Designing a nanobody against a transglutaminase domain-containing protein

An asparagine, polar among greasy leucines, stands on a helical stretch of the target, a transglutaminase domain-containing protein from the DPANN group. The binding site spans that stretch and nearby strands and loops. All structures and outcomes here are a model's predictions, not measurements.

Target sequence: MEDKKLEEILPALNNLAKVLPECWGADTSSDPESWNMFNRCYGQCAVTALLVQDYCGGKIVNCTLEVPRWGEKGKSVSYYFNKIGNLEIDLTKHQFPEDTEVPKGVDKKKDFPTTRDYVLFYEPTAKRYELLKERVEKELAKL

Starting nanobody: QVQLVESGGGLVQPGRSLRLSCAASGYNISTDLVAWYRQAPGKQRELVASILVGDVTIYADSVKGRFTISRDNGKNTVYLQMNSLKPEDTAVYYCNVVLGDYWGQGTQVTVSS

Here is the predicted structure of the unmutated complex.
């Protein structure tokens, strides 16, 4: 897949940012029970990174993210987003507190040719991705 | 008439901070994407950061974690907070409203010991 020019990438990302909140749901979240309308991108990082790659090209990257919590405990999560040229693209960061630091992303291929292939090998993620993709296609057509 | 006016540039030592502002008039930036670009002498202009609808932000990997783009729609202004500045950040910084294709005049940032 050829990378798109920057002049095409920014408007495309903006269109995704416009429609994604309407498309995210508990059924596209990796944690449906914690998903809610006030944190619509919760648990959506992998499926959203797949869609960004579909529309804008580039790579899917991963980091281990420390998430601040109320009280004395935090947790570490495997976090997916995108890299297009020199740009790191993260449309789901707002699921976390504003002061959350997201480290630079790297490939997470395991034994697969690409990070995309690795992410899609996990069937529940692949099913959530197809559902989200269908919704996004419908909403983008309305723009 | 649309105008974008950048301010906040200057000469600073490595490790210090600067805050750039881009004040717009004649155009409502809440309806557009706003980007900061930079261009060093002899280099191509590069995207540094952009702020999209819903205040979704994008950063070049060279500035992620050090720079923060933000927007105040009530003041029709976009900001670039630049922390932990390095000599490599030396450039003229331009703001751009992407869909409208308007540019500011640029503000010089020089990071030197």
């Amino acid at each position: 897949m050829e990378d798109k020019k920057l002049e095409e990438i920014l408007p495309a990302l903006n269109n995704l940012a416009k429609v994604l909140p309407e498309c995210w749901g508990a059924d596209t979240s990796s944690d449906p029970e914690s998903w809610n309308m006030f944190n619509r991108c919760y648990g959506q990082c992998a499926v959203t990174a797949l869609l960004v790659q579909d529309y804008c090209g580039g790579k899917i990257v991963n980091c281990t993210l420390e998430v601040p919590r109320w009280g004395e405990k935090g947790k570490s999560v495997s976090y997916y987003f995108n890299k297009i040229g020199n740009l790191e693209i993260d449309l789901t960061k707002h699921q976390f507190p504003e002061d959350t630091e997201v480290p630079k992303g790297v490939d997470k291929k395991k034994d697969f040719p690409t990070t995309r292939d690795y992410v899609l090998f996990y069937e529940p993620t692949a099913k959530r991705y197809e559902l989200l993709k269908e919704r996004v296609e419908k909403e983008l057509a309305k723009l | 008439q649309v105008q974008l006016v950048e301010s906040g540039g200057g000469l600073v030592q490595p490790g210090r901070s600067l805050r750039l502002s881009c004040a717009a008039s004649g155009y409502n930036i809440s309806t557009d994407l706003v980007a900061w670009y930079r261009q060093a002498p002899g280099k191509q202009r590069e995207l540094v950061a952009s702020i999209l609808v819903g205040d979704v932000t994008i950063y070049a990997d060279s500035v992620k974690g050090r720079f923060t783009i933000s927007r105040d729609n009530g003041k029709n202004t976009v900001y670039l907070q630049m922390n932990s500045l390095k000599p490599e950040d030396t450039a003229v910084y331009y703001c751009n409203v992407v869909l409208g294709d308007y540019w500011g005049q640029g503000t010089q940032v020089t990071v030197s010991s």

Residues are numbered sequentially along each chain, not by an antibody scheme. The nanobody starts with its binding loops, the CDRs, against the target's helical surface and strand edge, supported by framework residues. Every mutation is in the nanobody, and each mutant is compared with the baseline, the best design so far.

What happens with V53N in CDR2 and G100I in CDR3? The mutant is predicted to bind more weakly. Asn53 keeps the backbone hydrogen bond to target Asn14 but loses valine's packing against Asn14 and Ala17. That may be the cost, although Ile100, which makes no lasting contact, could contribute.

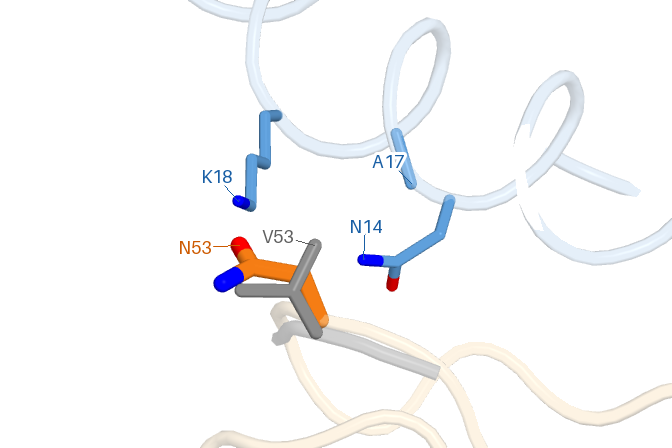
V53N near target Asn14, Ala17 and Lys18, with the old side chain gray, the new one orange and target residues blue. Only one of the repeated predictions is pictured each time, with dashes for its possible hydrogen bonds; the text counts only contacts that most of the models share.

How do L52K and I58L fare together in CDR2? They are expected to hurt badly, and the model cannot place the mutant reliably. Leu52 lay against target Leu13, and Ile58 against target Leu87 and Ile89. A charge is probably unwelcome among such hydrophobic groups, but the altered branching at 58 may also matter.

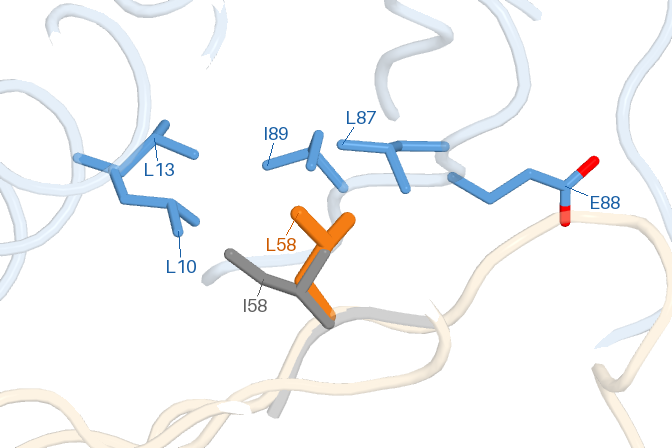
I58L, overlaid on the baseline pose, near target Leu13, Leu87 and Ile89.

What does L33K do in CDR1? By the model, this mutant is far less likely to bind. Leu33 rested on target Leu10 and Asn14, whereas lysine yields no dependable complex. Burying a charge beside Leu10 is the likely penalty.

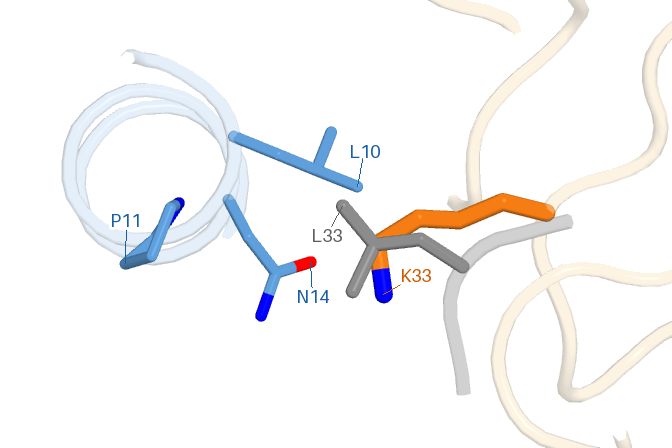
L33K beside target Leu10, Pro11 and Asn14.

What about D32E, next door in CDR1? It is predicted to bind more tightly and becomes the baseline. Neither acidic side chain holds a contact with the target. Nanobody Leu33 now reaches target Pro11, while nanobody Lys64 stops packing against target Glu88, so the benefit may come indirectly from a shift in the loop.

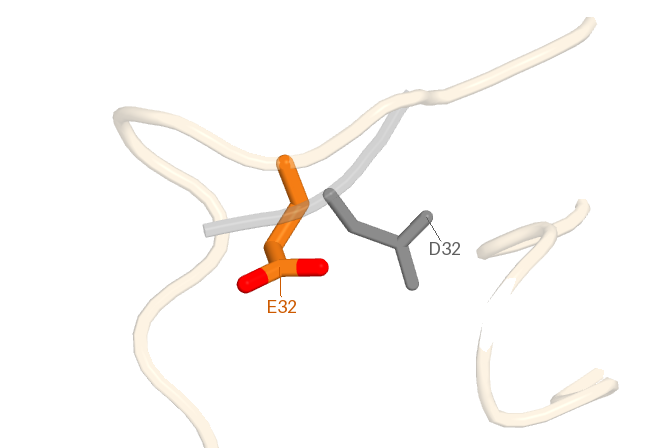
D32E, with no target residue close enough to draw.

How does V56I in CDR2 combine with D101N in CDR3? The mutant performs about equally in silico, and the baseline stays. Val56 only grazes target Asp90 and Leu91, while the larger isoleucine settles against Leu91. Position 101 has no stable contact either way.

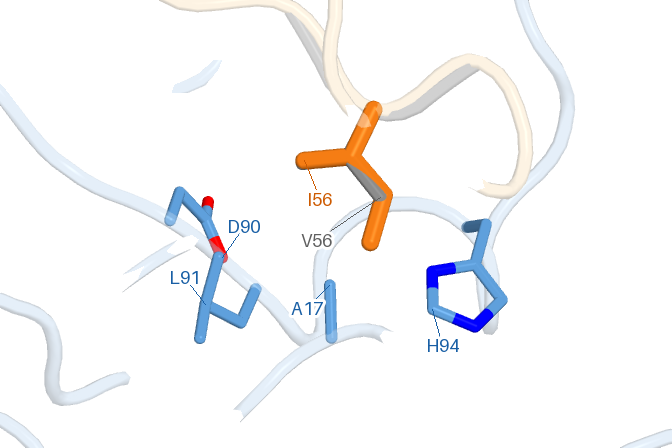
V56I near target Asp90, Leu91 and His94.

What follows from A35V in CDR1 with L52Q in CDR2? The mutant is expected to be a much weaker binder, with no trustworthy placement. Glutamine puts a polar amide where leucine met target Leu13 and Asn14. Ala35 had no regular target contact, but valine could crowd the nanobody itself, so the cause is unresolved.

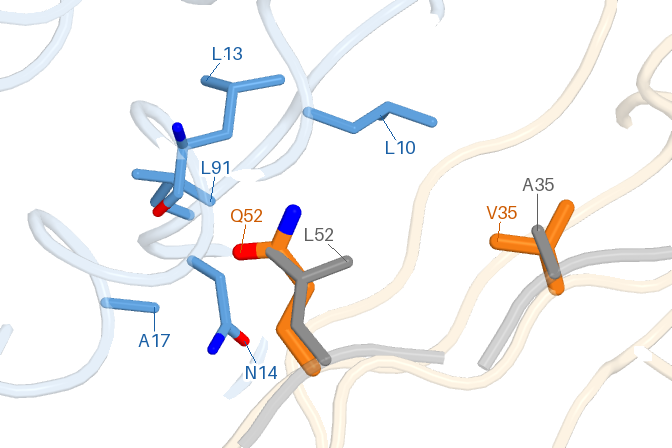
L52Q and A35V, shown with target Leu10, Leu13, Asn14 and Ala17.

Do S30G in CDR1 and T57P in CDR2 change anything? The pair is expected to help, and both enter the baseline. Neither position holds the target directly. Elsewhere, nanobody Leu52 reaches target Ala17, while nanobody Tyr59 forms a backbone hydrogen bond with target Glu88 and Lys64 packs there again. Proline may stiffen CDR2, or glycine may relax CDR1.

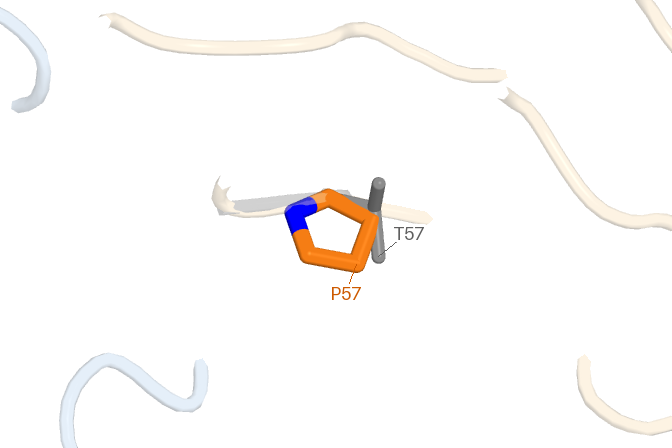
T57P, with no target residue within drawing distance.

What does L52V do alone? It underperforms by a wide margin in silico. Leu52 spans target Leu13, Asn14 and Ala17, but valine retains only Asn14. Hydrophobicity is evidently not enough, and the shorter side chain probably leaves a gap.

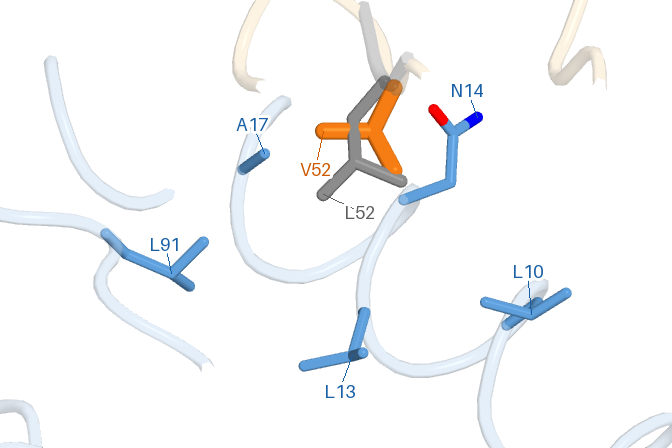
L52V facing target Leu13, Asn14 and Ala17.

And L52N? The mutant is predicted to bind far more weakly. No credible bound arrangement replaces leucine's fit against that same patch. Asparagine branches as leucine does, which suggests that this spot needs nonpolar chemistry as well as shape.

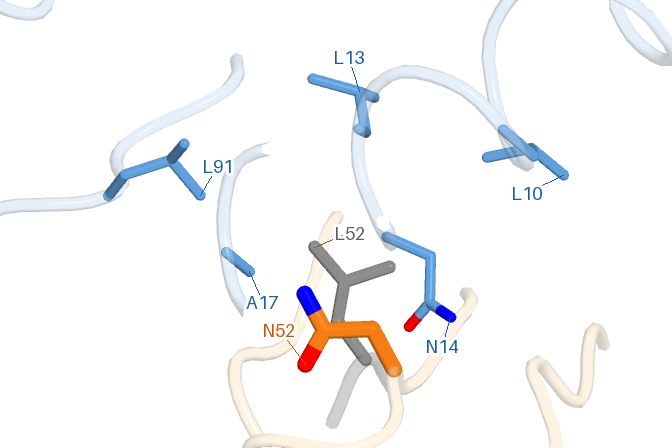
L52N near target Leu13, Asn14 and Ala17.

How does CDR2 respond to V53W with V56I? This mutant is expected to be a stronger binder, and it takes over as the baseline. Trp53 keeps the backbone hydrogen bond to target Asn14 and packs against Ala17 and Lys18, though no longer against Asn14. Ile56 meets target Leu91, as valine did. The broad ring may cover Ala17 and the hydrocarbon stem of Lys18 well, but neither mutation is tested alone.

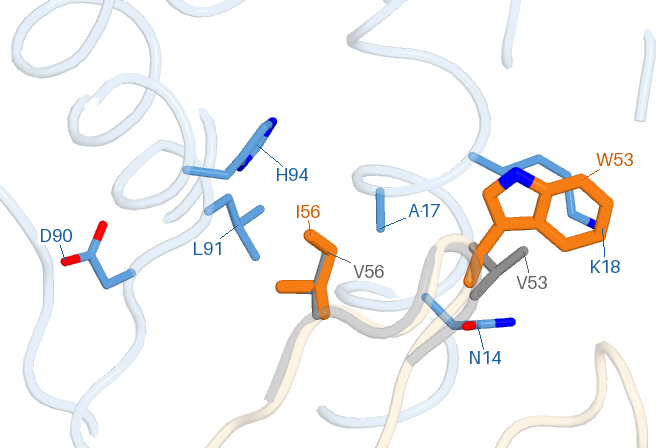
V53W and V56I with target Asn14, Ala17, Lys18 and Leu91.

What comes of L52F in CDR2 plus L99I in CDR3? The model finds the mutant much less likely to bind. Phe52 gains target Leu10 but gives up Ala17, and Ile99 loses leucine's contact with target Pro11. The hydrogen bond and packing at target Glu88 also disappear. An oversized ring may displace the nanobody, though L99I could share the blame.

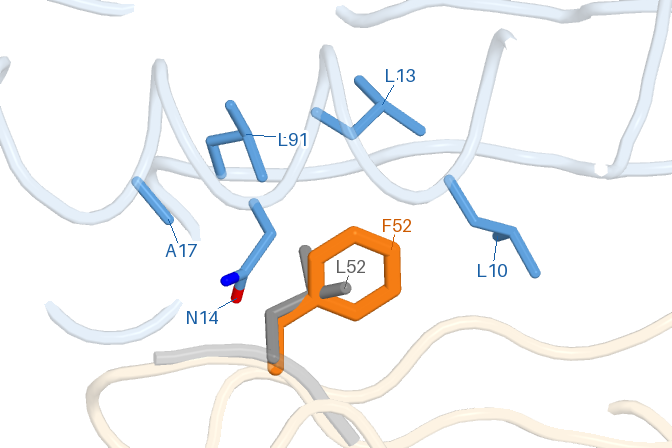
L52F among target Leu10, Leu13, Asn14 and Ala17.

What is the effect of I58Q and Y59K in CDR2? They are expected to hurt severely, and the complex becomes uncertain. In this baseline, Ile58 lies against target Leu13 and Ile89, poor neighbors for an amide. Tyr59 bonds to target Glu88 through its backbone, which lysine could also do in principle, so position 58 is the likelier culprit.

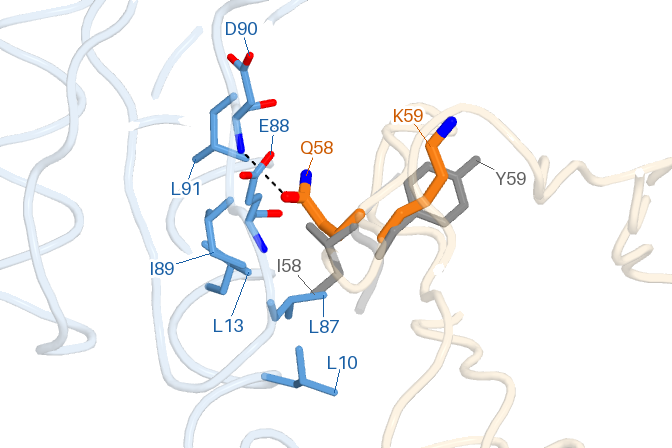
I58Q and Y59K beside target Leu13, Leu87, Glu88 and Ile89.

How do W53D and I58Y, both in CDR2, compare? The mutant falls far behind in silico and finds no convincing position. Aspartate removes the ring from target Ala17 and Lys18, while tyrosine adds bulk beside target Leu13 and Ile89. Either could be responsible.

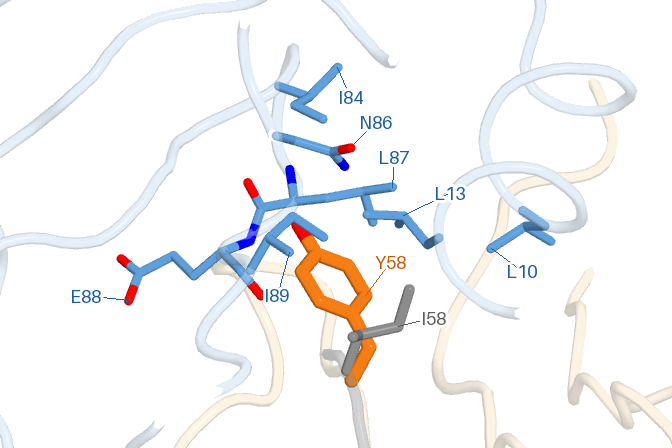
I58Y, laid onto the baseline pose, near target Leu13, Leu87 and Ile89.

What if L33Q in CDR1 accompanies W53Q in CDR2? The mutant is predicted to bind more weakly. Gln33 hydrogen-bonds to the backbone of target Leu10 and still packs against Leu10 and Asn14, but loses Pro11. Gln53 keeps tryptophan's partners. The new bond apparently does not repay the lost nonpolar surface.

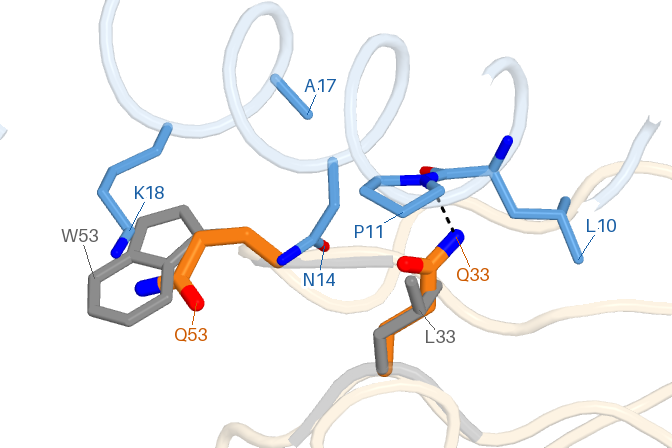
L33Q and W53Q with target Leu10, Pro11, Asn14, Ala17 and Lys18.

Where do L33S in CDR1 and S50T in CDR2 lead? The mutant is expected to be a far weaker binder. Ser33 keeps only target Asn14, while position 50 skims target Leu10 before and after. Nanobody Val98 picks up Leu10, but framework Leu47 lets go of it, and the hydrogen bond and packing at target Glu88 lapse. Serine is probably too small to fill leucine's place, though threonine may contribute.

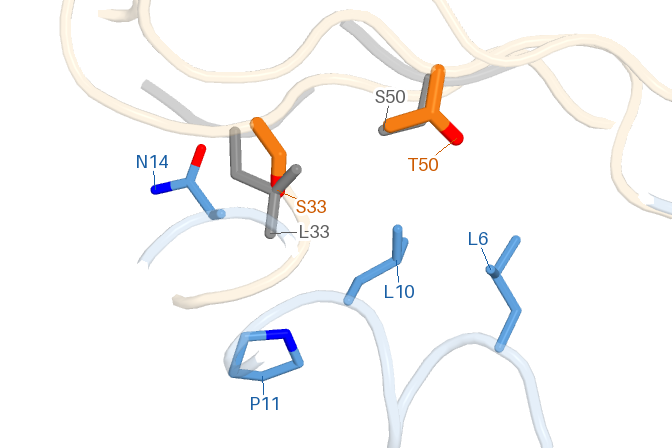
L33S and S50T near target Leu6, Leu10, Pro11 and Asn14.

What about L33D in CDR1 with V98I in CDR3? Binding is much less likely by the model, which settles on no reliable complex. Leu33 covered target Leu10, Pro11 and Asn14, and Val98 also met Pro11. As with lysine, a buried charge at 33 is a plausible cause, but V98I is not tested separately.

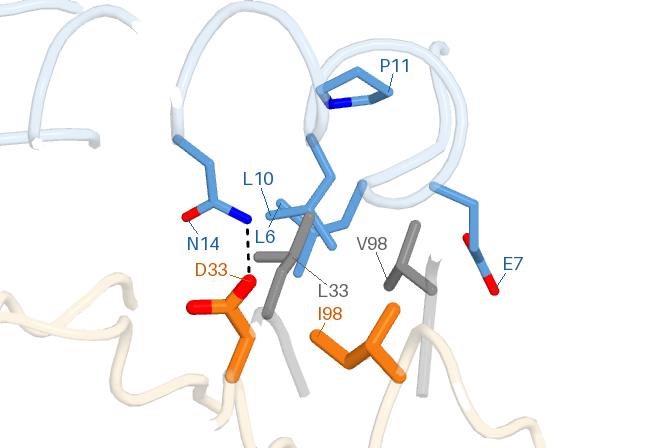
L33D and V98I by target Leu10, Pro11 and Asn14.

What does I58Y do by itself? It is predicted to bind far more weakly, again without a dependable placement. The space Ile58 fills against target Leu13 and Ile89 seems too tight for tyrosine. This mutation could account for the earlier result with W53D, leaving the aspartate's effect unknown.

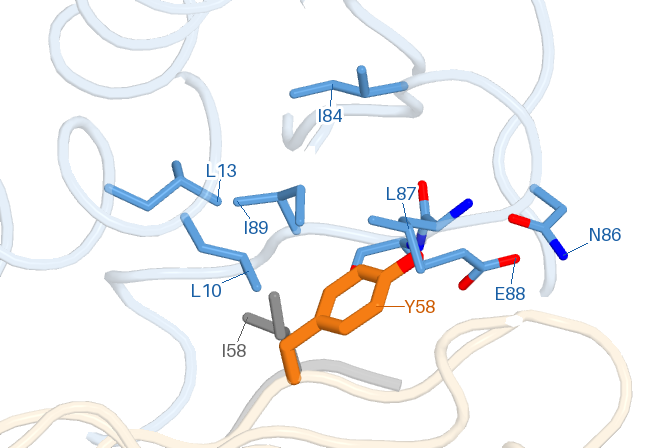
I58Y, superimposed on the baseline pose, with target Leu13, Leu87 and Ile89.

The best design overall carries S30G, D32E, V53W, V56I and T57P. It has a confidently modelled interface and is predicted to bind much more tightly than the starting nanobody.

Final nanobody: QVQLVESGGGLVQPGRSLRLSCAASGYNIGTELVAWYRQAPGKQRELVASILWGDIPIYADSVKGRFTISRDNGKNTVYLQMNSLKPEDTAVYYCNVVLGDYWGQGTQVTVSS

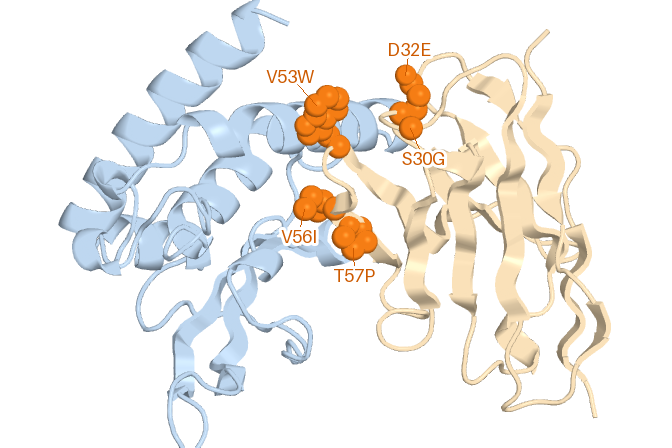
The final complex, with the target pale blue, the nanobody pale orange and the changed side chains as orange spheres.

For this target, the predictions favor closely fitted hydrophobic side chains: nanobody Leu33 over target Leu10 and Pro11, Leu52 against target Leu13, Asn14 and Ala17, and Ile58 against target Leu13 and Ile89. Every mutant altering one of these underperforms in silico. Avoid charged or polar groups there, smaller residues at 33 and 52, and aromatic rings at 52 and 58, bearing in mind that much of this evidence comes from paired mutations.

The predictions also favor Trp53 over target Ala17 and Lys18, paired with Ile56 against target Leu91. Around this core, the modelled interface uses nanobody Leu47 on target Leu6, Leu10 and Leu87, and nanobody Val98 and Leu99 on target Pro11. Polar anchors complete it: backbone hydrogen bonds from nanobody Trp53, Tyr59 and Asp61 to target Asn14, Glu88 and Asn86, respectively, and salt bridges from the untested nanobody Asp61 and Lys64 to target Lys83 and Glu88. Beyond the contacts, the predictions favor Glu32 and the pairing of Gly30 with Pro57, perhaps because they shape the loops that hold these side chains in place.